Engineer: The target is an MBL fold metallo-hydrolase from Brevibacillus, with this sequence: MCIARTSWFPPLFDKLVEQTEAWEEVKFLPVPGHKQDQLATLFCAQKLLVAGDMLSNLEFPFIADSSDYAASLAAIQKLVEDGEIAEVVPGHGVPAKGREEIMHRIRRDQQYLHDTRTLIFEGVAAGLDEQTLTERFGQICYDGQPINEHLRDAHEQNRVQLMKEAKSLTG

The starting binder is a nanobody: QVQLQESGGGLVQAGGSLRLSCKASGILLVLHDTTWYRQAPGKERELVALIGINGKIKTVDSVKGRFTISRDNVQNTVYLEMNNLKPEDTAVYYCNAEDILLWKDYWGQGTQVTVSS

Backbone model:
Amino acid sequence: MCIARTSWFPPLFDKLVEQTEAWEEVKFLPVPGHKQDQLATLFCAQKLLVAGDMLSNLEFPFIADSSDYAASLAAIQKLVEDGEIAEVVPGHGVPAKGREEIMHRIRRDQQYLHDTRTLIFEGVAAGLDEQTLTERFGQICYDGQPINEHLRDAHEQNRVQLMKEAKSLTG
Amino acid sequence: QVQLQESGGGLVQAGGSLRLSCKASGILLVLHDTTWYRQAPGKERELVALIGINGKIKTVDSVKGRFTISRDNVQNTVYLEMNNLKPEDTAVYYCNAEDILLWKDYWGQGTQVTVSS
């Protein structure tokens, strides 16, 4: 049972369905967090989610809104647990096939969001200075590994974003 | 040590109002989905209202328009404002905080709300 529908795409996909007699049900899932307008596409009969810029095997979450990102991962997790998703195609990297691999990618990204959000939100609430938070943030691992050197700027941009969120939500 | 402490329950006449509080220590509620549940004698525990980490609110139909959930991030407290109370709202009200990123939750001990006719 697909739980995510959006009015943004139904007219376009309704036209495609009208043009093919054997078209399957396609649902659009808002999955903001990386981008405000990000949508995933669920092909319900195939249990296939085209995930946009989420659940790559190559990169940690790039955050535009961490609370939206966390909620989007939880929504995808529920669909996987309910048996609605058996394969995920990310925007970058290779597909995740089967429940175990999909759940691994979800938990990996959830752990990163947890570690980064907790450090920054608790640190801001405790009055830690930005230099201390920057140093500790730089030590956060992704999937058990240090952040790759070529991705350190993107990781630092996540810190900047989370600082902004923490100050607006806890200040 | 994580603790959720409910308060604000009590006895009230039908039509009255109460505000329940769930104050957390050891966690930040802004990082959790927070849910009020209630359980009347002889009935199953039921969701009343939820406020998510993204601020989205869900409220069960039977209390819609009468109950309002909110979060105060400075006080680290989630509230349930209950208006126009009815005898069928009589129950123990529980606060639940769920870390949806770690799949871990916490419960308070509950606070009794009794609505007399």
């Amino acid at each position: 049972m697909c739980i995510a529908r959006t009015s943004w795409f139904p007219p376009l996909f309704d036209k495609l369905v009208e043009q093919t007699e054997a078209w399957e049900e396609v649902k659009f899932l808002p999955v903001p967090g990386h981008k405000q307008d990000q949508l995933a596409t669920l092909f319900c009969a195939q249990k296939l989610l085209v995930a946009g810029d989420m659940l790559s095997n190559l990169e940690f979450p790039f955050i535009a809104d961490s609370s939206d990102y966390a909620a989007s991962l939880a929504a995808i997790q529920k669909l996987v647990e309910d048996g609605e998703i058996a394969e995920v195609v990310p925007g970058h990297g290779v597909p995740a096939k089967g429940r175990e691999e999909i759940m691994h990618r979800i938990r990996r990204d959830q752990q990163y969001l947890h570690d980064t959000r907790t450090l920054i939100f608790e640190g801001v609430a405790a009055g830690l200075d930005e230099q201390t938070l920057t140093e500790r943030f730089g030590q956060i691992c992704y999937d058990g590994q240090p952040i790759n050197e070529h991705l350190r700027d993107a990781h630092e941009q996540n810190r900047v974003q989370l600082m902004k969120e923490a100050k607006s939500l806890t200040g | 040590q994580v603790q959720l402490q409910e308060s604000g329950g009590g006895l009230v006449q039908a039509g009255g109002s109460l505000r329940l509080s769930c104050k957390a220590s050891g966690i930040l509620l802004v990082l959790h989905d927070t849910t009020w549940y209630r359980q009347a004698p002889g009935k199953e525990r039921e969701l009343v209202a939820l406020i998510g980490i993204n601020g989205k609110i869900k409220t069960v139909d039977s209390v819609k328009g009468r109950f309002t959930i909110s979060r105060d991030n400075v006080q680290n407290t989630v509230y349930l404002e209950m208006n126009n109370l009815k005898p069928e709202d009589t129950a123990v009200y529980y606060c639940n905080a769920e870390d949806i990123l770690l799949w871990k939750d916490y419960w308070g001990q509950g606070t009794q709300v009794t609505v007399s006719s």

How does it sit on the target?

Analyst: Every structure and outcome here is a computed prediction, and none is an assay result. Numbering runs sequentially along each chain, without an antibody scheme.

The nanobody lies against a largely helical surface. In CDR1, Leu28, Val30 and Leu31 gather around the target's Phe121. In CDR2, Ile53 and Asn54 meet target Ser67, while framework Asn73 hydrogen-bonds to the backbone of target Leu169. CDR3 residues Ile100 through Trp103 cover a patch that includes the target's Ala70, Gln110 and His114.

Engineer: What does the substitution Trp103 to Lys do? The tryptophan hydrogen-bonds to target Gln77 and Gln110 and also rests against target Met103 and Arg107.

Analyst: It is predicted to be advantageous and becomes the baseline, the design that the next substitutions build on. The lysine only grazes target Gln77, so the contacts do not explain the gain. Possibly the loop settles more easily without the bulky ring.

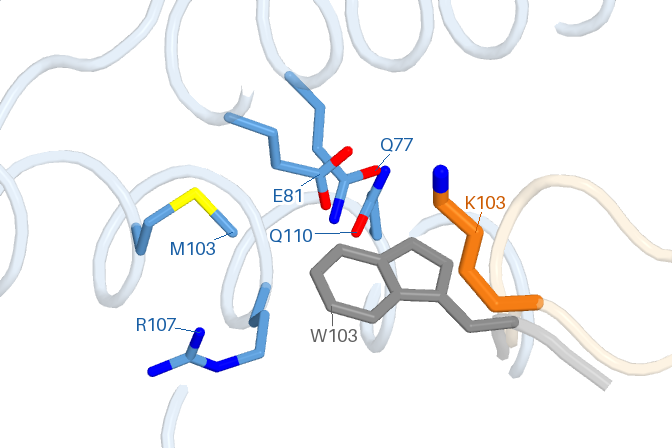
Trp103 to Lys, with the old side chain gray, the new one orange, and target Gln77, Glu81, Met103, Arg107 and Gln110 blue. Each close-up shows one of several predicted models, with close polar atoms joined by dashes; some don't hold up in repeat predictions, and the text doesn't count them.

Engineer: What about Leu28 to Phe, Leu31 to Tyr and Lys103 to Ser together? Both leucines touch target Phe121, with Leu28 also reaching target Glu122 and Leu31 target Arg117. The lysine brushes target Gln77.

Analyst: Predicted binding is greatly reduced, and the baseline stays. No reliable pose emerges. Two added rings might crowd target Phe121, but this step cannot separate the substitutions.

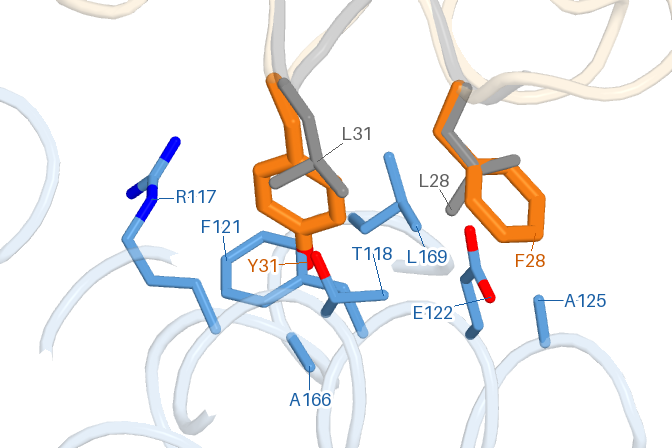
Leu31 to Tyr and Leu28 to Phe, overlaid on the earlier pose near target Arg117, Phe121 and Glu122.

Engineer: And Leu28 to Tyr alone, at that contact with target Phe121 and Glu122?

Analyst: It comes out far behind in the prediction and is dropped. The binder cannot be placed with confidence. I infer that this spot suits a compact aliphatic side chain better than a long, rigid aromatic one.

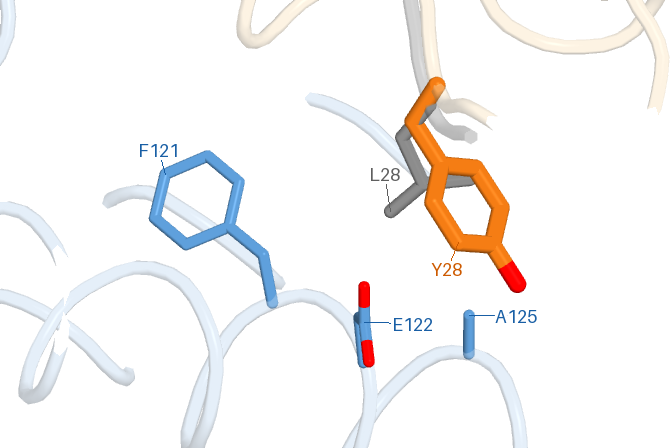
Leu28 to Tyr beside target Phe121, Glu122 and Ala125.

Engineer: In CDR3, Ile100 leans on target Ala70. How does Ile100 to Thr fare?

Analyst: It is predicted to be severely damaging, so isoleucine stays. There is no dependable pose to inspect. Threonine keeps the branching but is smaller and carries a hydroxyl, which may be a poor match for alanine's methyl group.

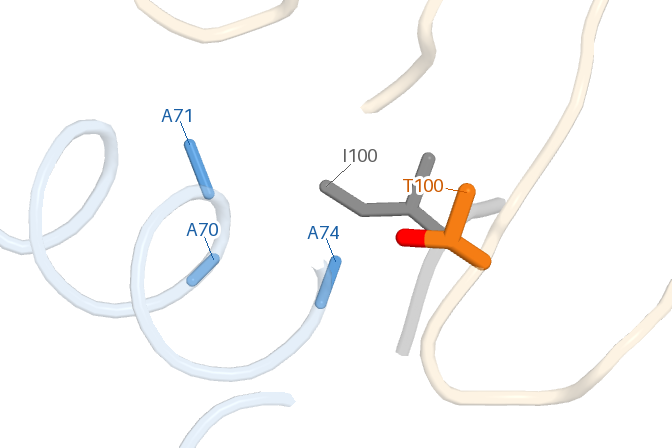
Ile100 to Thr, overlaid on the earlier pose near target Ala70, Ala71 and Ala74.

Engineer: What happens with Leu31 to Gln, where the leucine lies against target Arg117 and Phe121?

Analyst: Predicted binding is reduced, and the baseline holds. Gln31 still touches target Phe121 but loses Arg117. Other contacts go too: binder Leu28 with target Glu122, binder Asn73's packing against target Leu169, and the hydrogen bond from binder Ile53's backbone to target Ser67. Leucine can pack along the hydrocarbon part of an arginine, and that may help seat the whole nanobody.

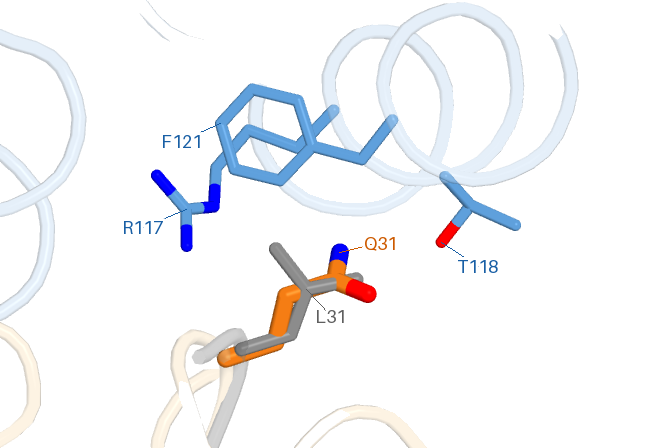
Leu31 to Gln beside target Arg117, Thr118 and Phe121.

Engineer: The next step combines Leu28 to Asn, Asp99 to Val and Leu101 to Ser. What do the old residues touch, and what follows?

Analyst: In the baseline, Leu28 meets target Phe121 and Glu122, Asp99 hydrogen-bonds to target His114, and Leu101 nestles among target Ala70, Gln110, Leu113 and His114. The combination falls far behind in the prediction and is set aside, with no trustworthy pose. It removes two hydrophobic side chains and a hydrogen-bond acceptor, and any of those losses could matter.

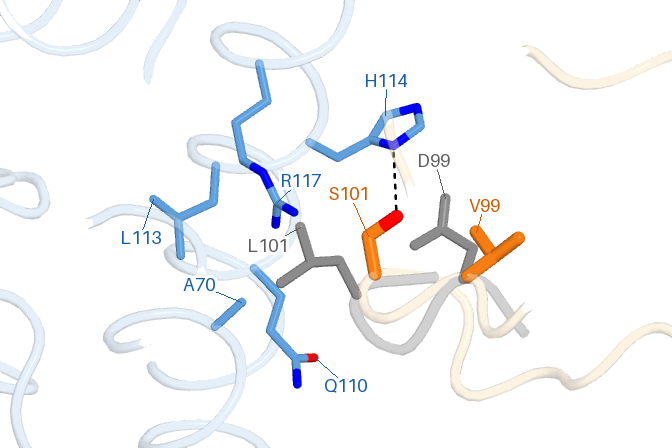
Leu101 to Ser and Asp99 to Val, with target Ala70, Gln110, Leu113, His114 and Arg117.

Engineer: How about Leu28 to Phe, Leu101 to Met and Lys103 to Gly? The leucines start with those same contacts, and the lysine just reaches target Gln77.

Analyst: Predicted binding is sharply reduced, so none is carried forward. Phe28 touches target Glu122 and Ala125 but leaves Phe121. Met101 keeps the leucine's partners, Gly103 has no steady partner, and binder Ile100 loses its packing on target Ala70. The shift away from target Phe121 is a plausible cause, though it is not isolated.

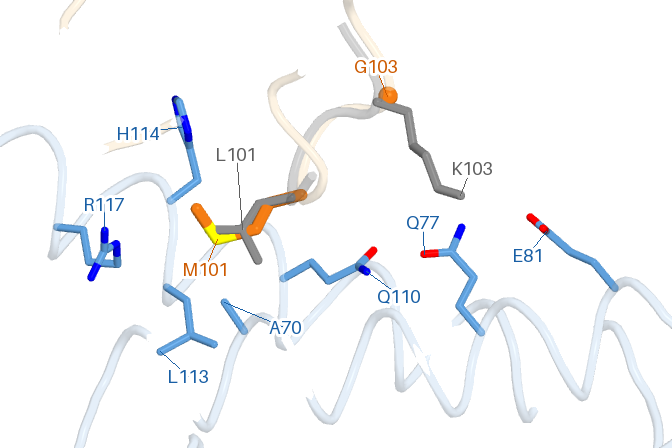
Leu101 to Met and Lys103 to Gly, with target residues including Ala70, Gln77, Gln110 and His114.

Engineer: What does Asp99 to Ile do by itself, at the hydrogen bond to target His114?

Analyst: It is predicted to be highly damaging, and aspartate remains. The model finds no convincing placement. Isoleucine's side chain cannot hydrogen-bond to histidine, which suggests that the polar link matters.

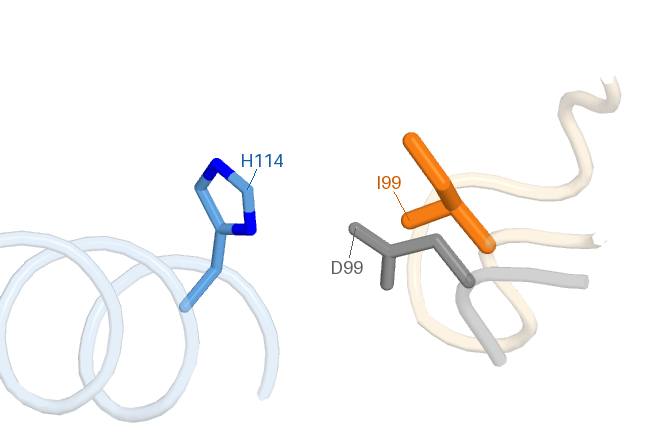
Asp99 to Ile beside target His114.

Engineer: Take Val30 to Ile, Leu102 to Ile and Lys103 to Gly. Val30 contacts target Phe121 and Leu169, Leu102 contacts target His114, and Lys103 skims target Gln77.

Analyst: This comes out ahead in the prediction, and all three enter the baseline. Both isoleucines keep their predecessors' partners, while Gly103 makes no lasting contact. The extra carbon at position 30 might fill space better, the altered branching at 102 might fit more snugly, or glycine might ease the loop's turn. No single substitution can take the credit.

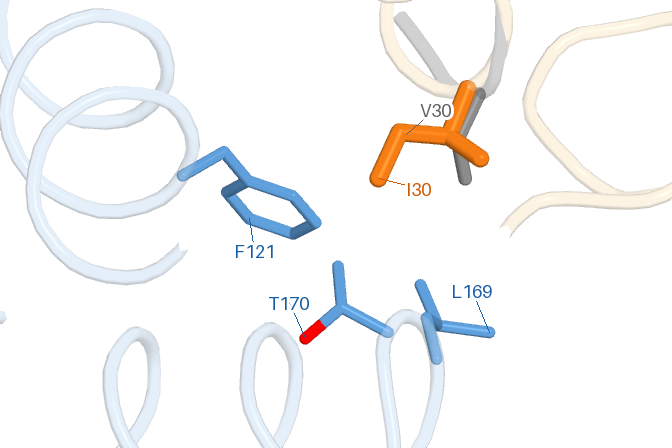
Val30 to Ile beside target Phe121, Leu169 and Thr170.

Engineer: From that baseline, what about Leu101 to Val? The leucine still sits among target Ala70, Gln110, Leu113 and His114.

Analyst: It comes out behind in the prediction, so leucine is kept. Valine retains target Gln110 and His114 but loses Ala70 and Leu113. Being a carbon shorter, it probably cannot span the patch.

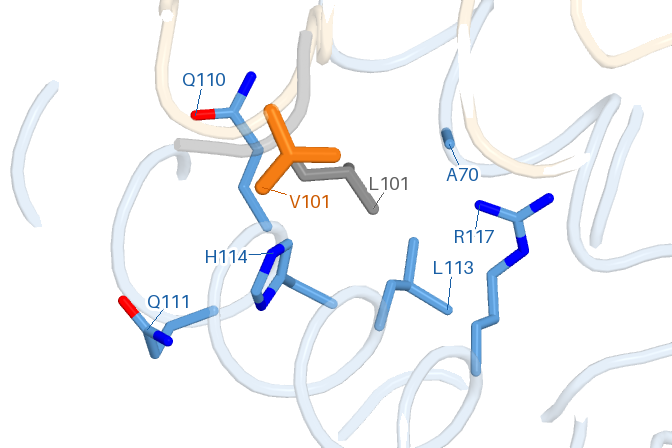
Leu101 to Val among target Ala70, Gln110, Gln111, Leu113, His114 and Arg117.

Engineer: Next come Leu28 to Phe, Ile53 to Leu and Ile102 to Leu. Leu28 rests on target Phe121 and Glu122, and Ile102 on target His114. Ile53 touches target Ser67 and hydrogen-bonds to it through its own backbone.

Analyst: Together they are predicted to be very damaging, and the baseline stands. The pose is too uncertain to assign contacts. A ring at position 28 is a reasonable suspect, given the tyrosine result, but the other two substitutions may contribute.

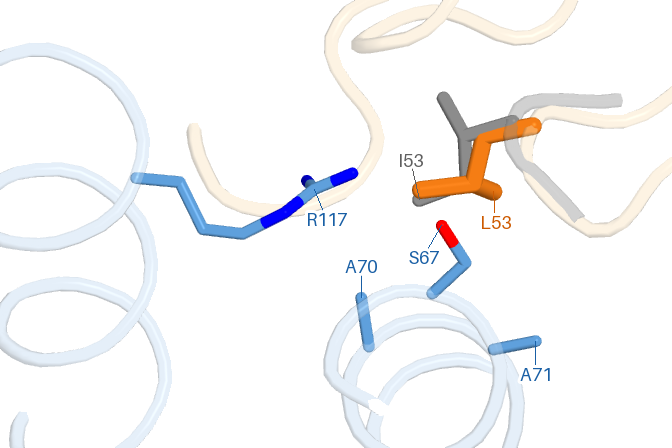
Ile53 to Leu near target Ser67, Ala70, Ala71 and Arg117.

Engineer: And Leu28 to Phe with Ile100 to Glu and Leu101 to Val? Leu28 has the same partners, Leu101 spans its patch by target Leu113, and Ile100 now only brushes target Ala70, Ala71, Ala74 and Gln110.

Analyst: Predicted binding is much reduced, and the variant is discarded. No credible pose appears. Valine at 101 is already unfavorable alone, and a charge beside the target's alanines or a ring at 28 could add to the cost.

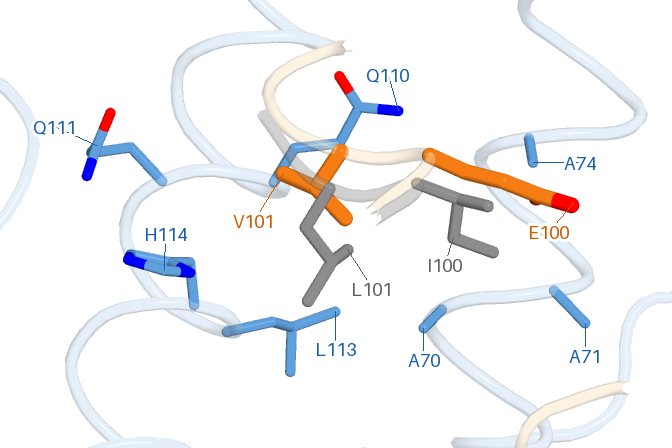
Leu101 to Val and Ile100 to Glu, overlaid on the earlier pose near target Ala70, Ala74, Gln110 and His114.

Engineer: The binder's His32, in CDR1, has no steady contact with the target. What does His32 to Tyr do?

Analyst: It is predicted to be tolerated, with about the same result as the baseline, which keeps histidine. Tyrosine finds no steady partner either, probably because this position lies outside the contact surface.

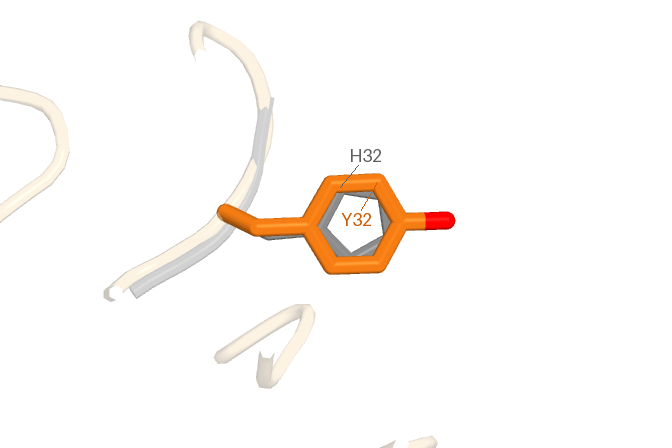
His32 to Tyr, with no target residue near enough to be drawn.

Engineer: What about Asp99 to Trp? The aspartate still hydrogen-bonds to target His114.

Analyst: The prediction puts it far behind, so it is not adopted. Its placement is unresolved. Tryptophan's ring cannot accept a hydrogen bond as a carboxylate does, and its bulk may also interfere.

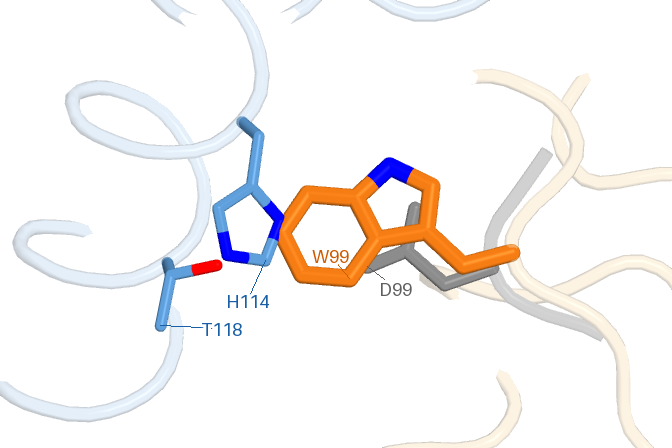
Asp99 to Trp, overlaid on the earlier pose near target His114 and Thr118.

Engineer: And Asp99 to Val alone, at that same link to target His114?

Analyst: Predicted binding is greatly reduced, and aspartate stays. Again there is no reliable pose. Valine is close to aspartate in size, so the lost carboxylate is a likelier common explanation than bulk for the isoleucine, tryptophan and valine results.

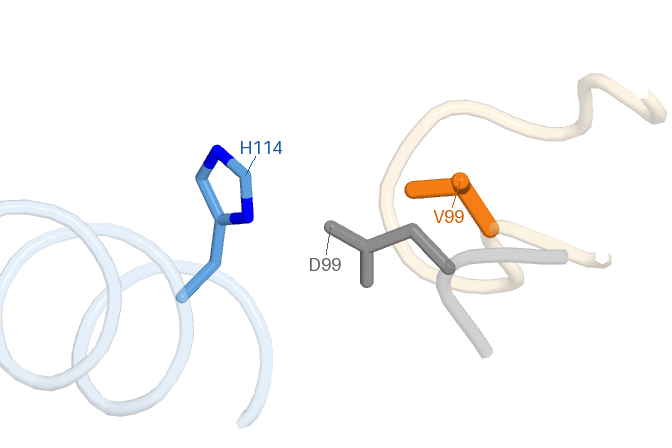
Asp99 to Val beside target His114.

Engineer: Which design is best overall?

Analyst: The one carrying Val30 to Ile, Leu102 to Ile and Trp103 to Gly, the last by way of lysine. Its sequence is: QVQLQESGGGLVQAGGSLRLSCKASGILLILHDTTWYRQAPGKERELVALIGINGKIKTVDSVKGRFTISRDNVQNTVYLEMNNLKPEDTAVYYCNAEDILIGKDYWGQGTQVTVSS

It comes out far ahead of the start in the prediction, with moderate confidence in the modelled interface.

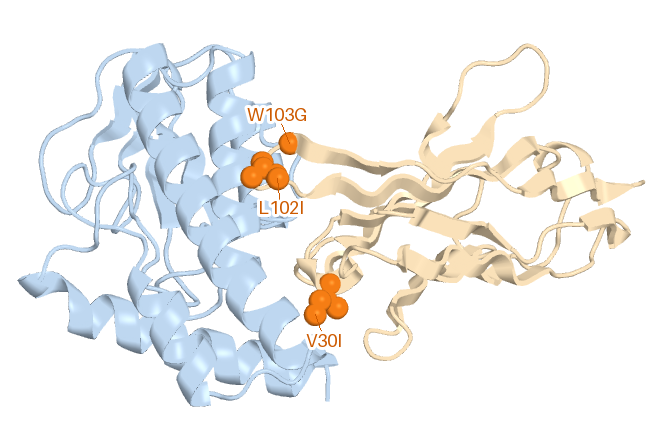
The whole final complex, with the target pale blue, the binder pale orange and side chains that differ from the start as orange spheres.

Engineer: So what does this target want from a binder?

Analyst: The predictions favor two aliphatic clusters and a polar link. Around target Phe121, they favor binder Leu28 and Leu31, accompanied by Ile30. Around target His114, they favor Asp99 for its hydrogen bond and Leu101 for its reach to target Ala70 and Leu113, with Ile102 alongside. Binder Ile100 is preferred over threonine despite its light contact. Binder Ile53 and Asn54 meet target Ser67, though no step isolates their needs. Position 103 does not need a large ring, and position 32 accepts histidine or tyrosine.

The predictions argue against hydrophobic replacements for Asp99, polar ones such as glutamine at 31 or threonine at 100, and shortening Leu101. They also disfavor aromatic rings at 28, where the evidence is direct for tyrosine and comes only from combinations for phenylalanine.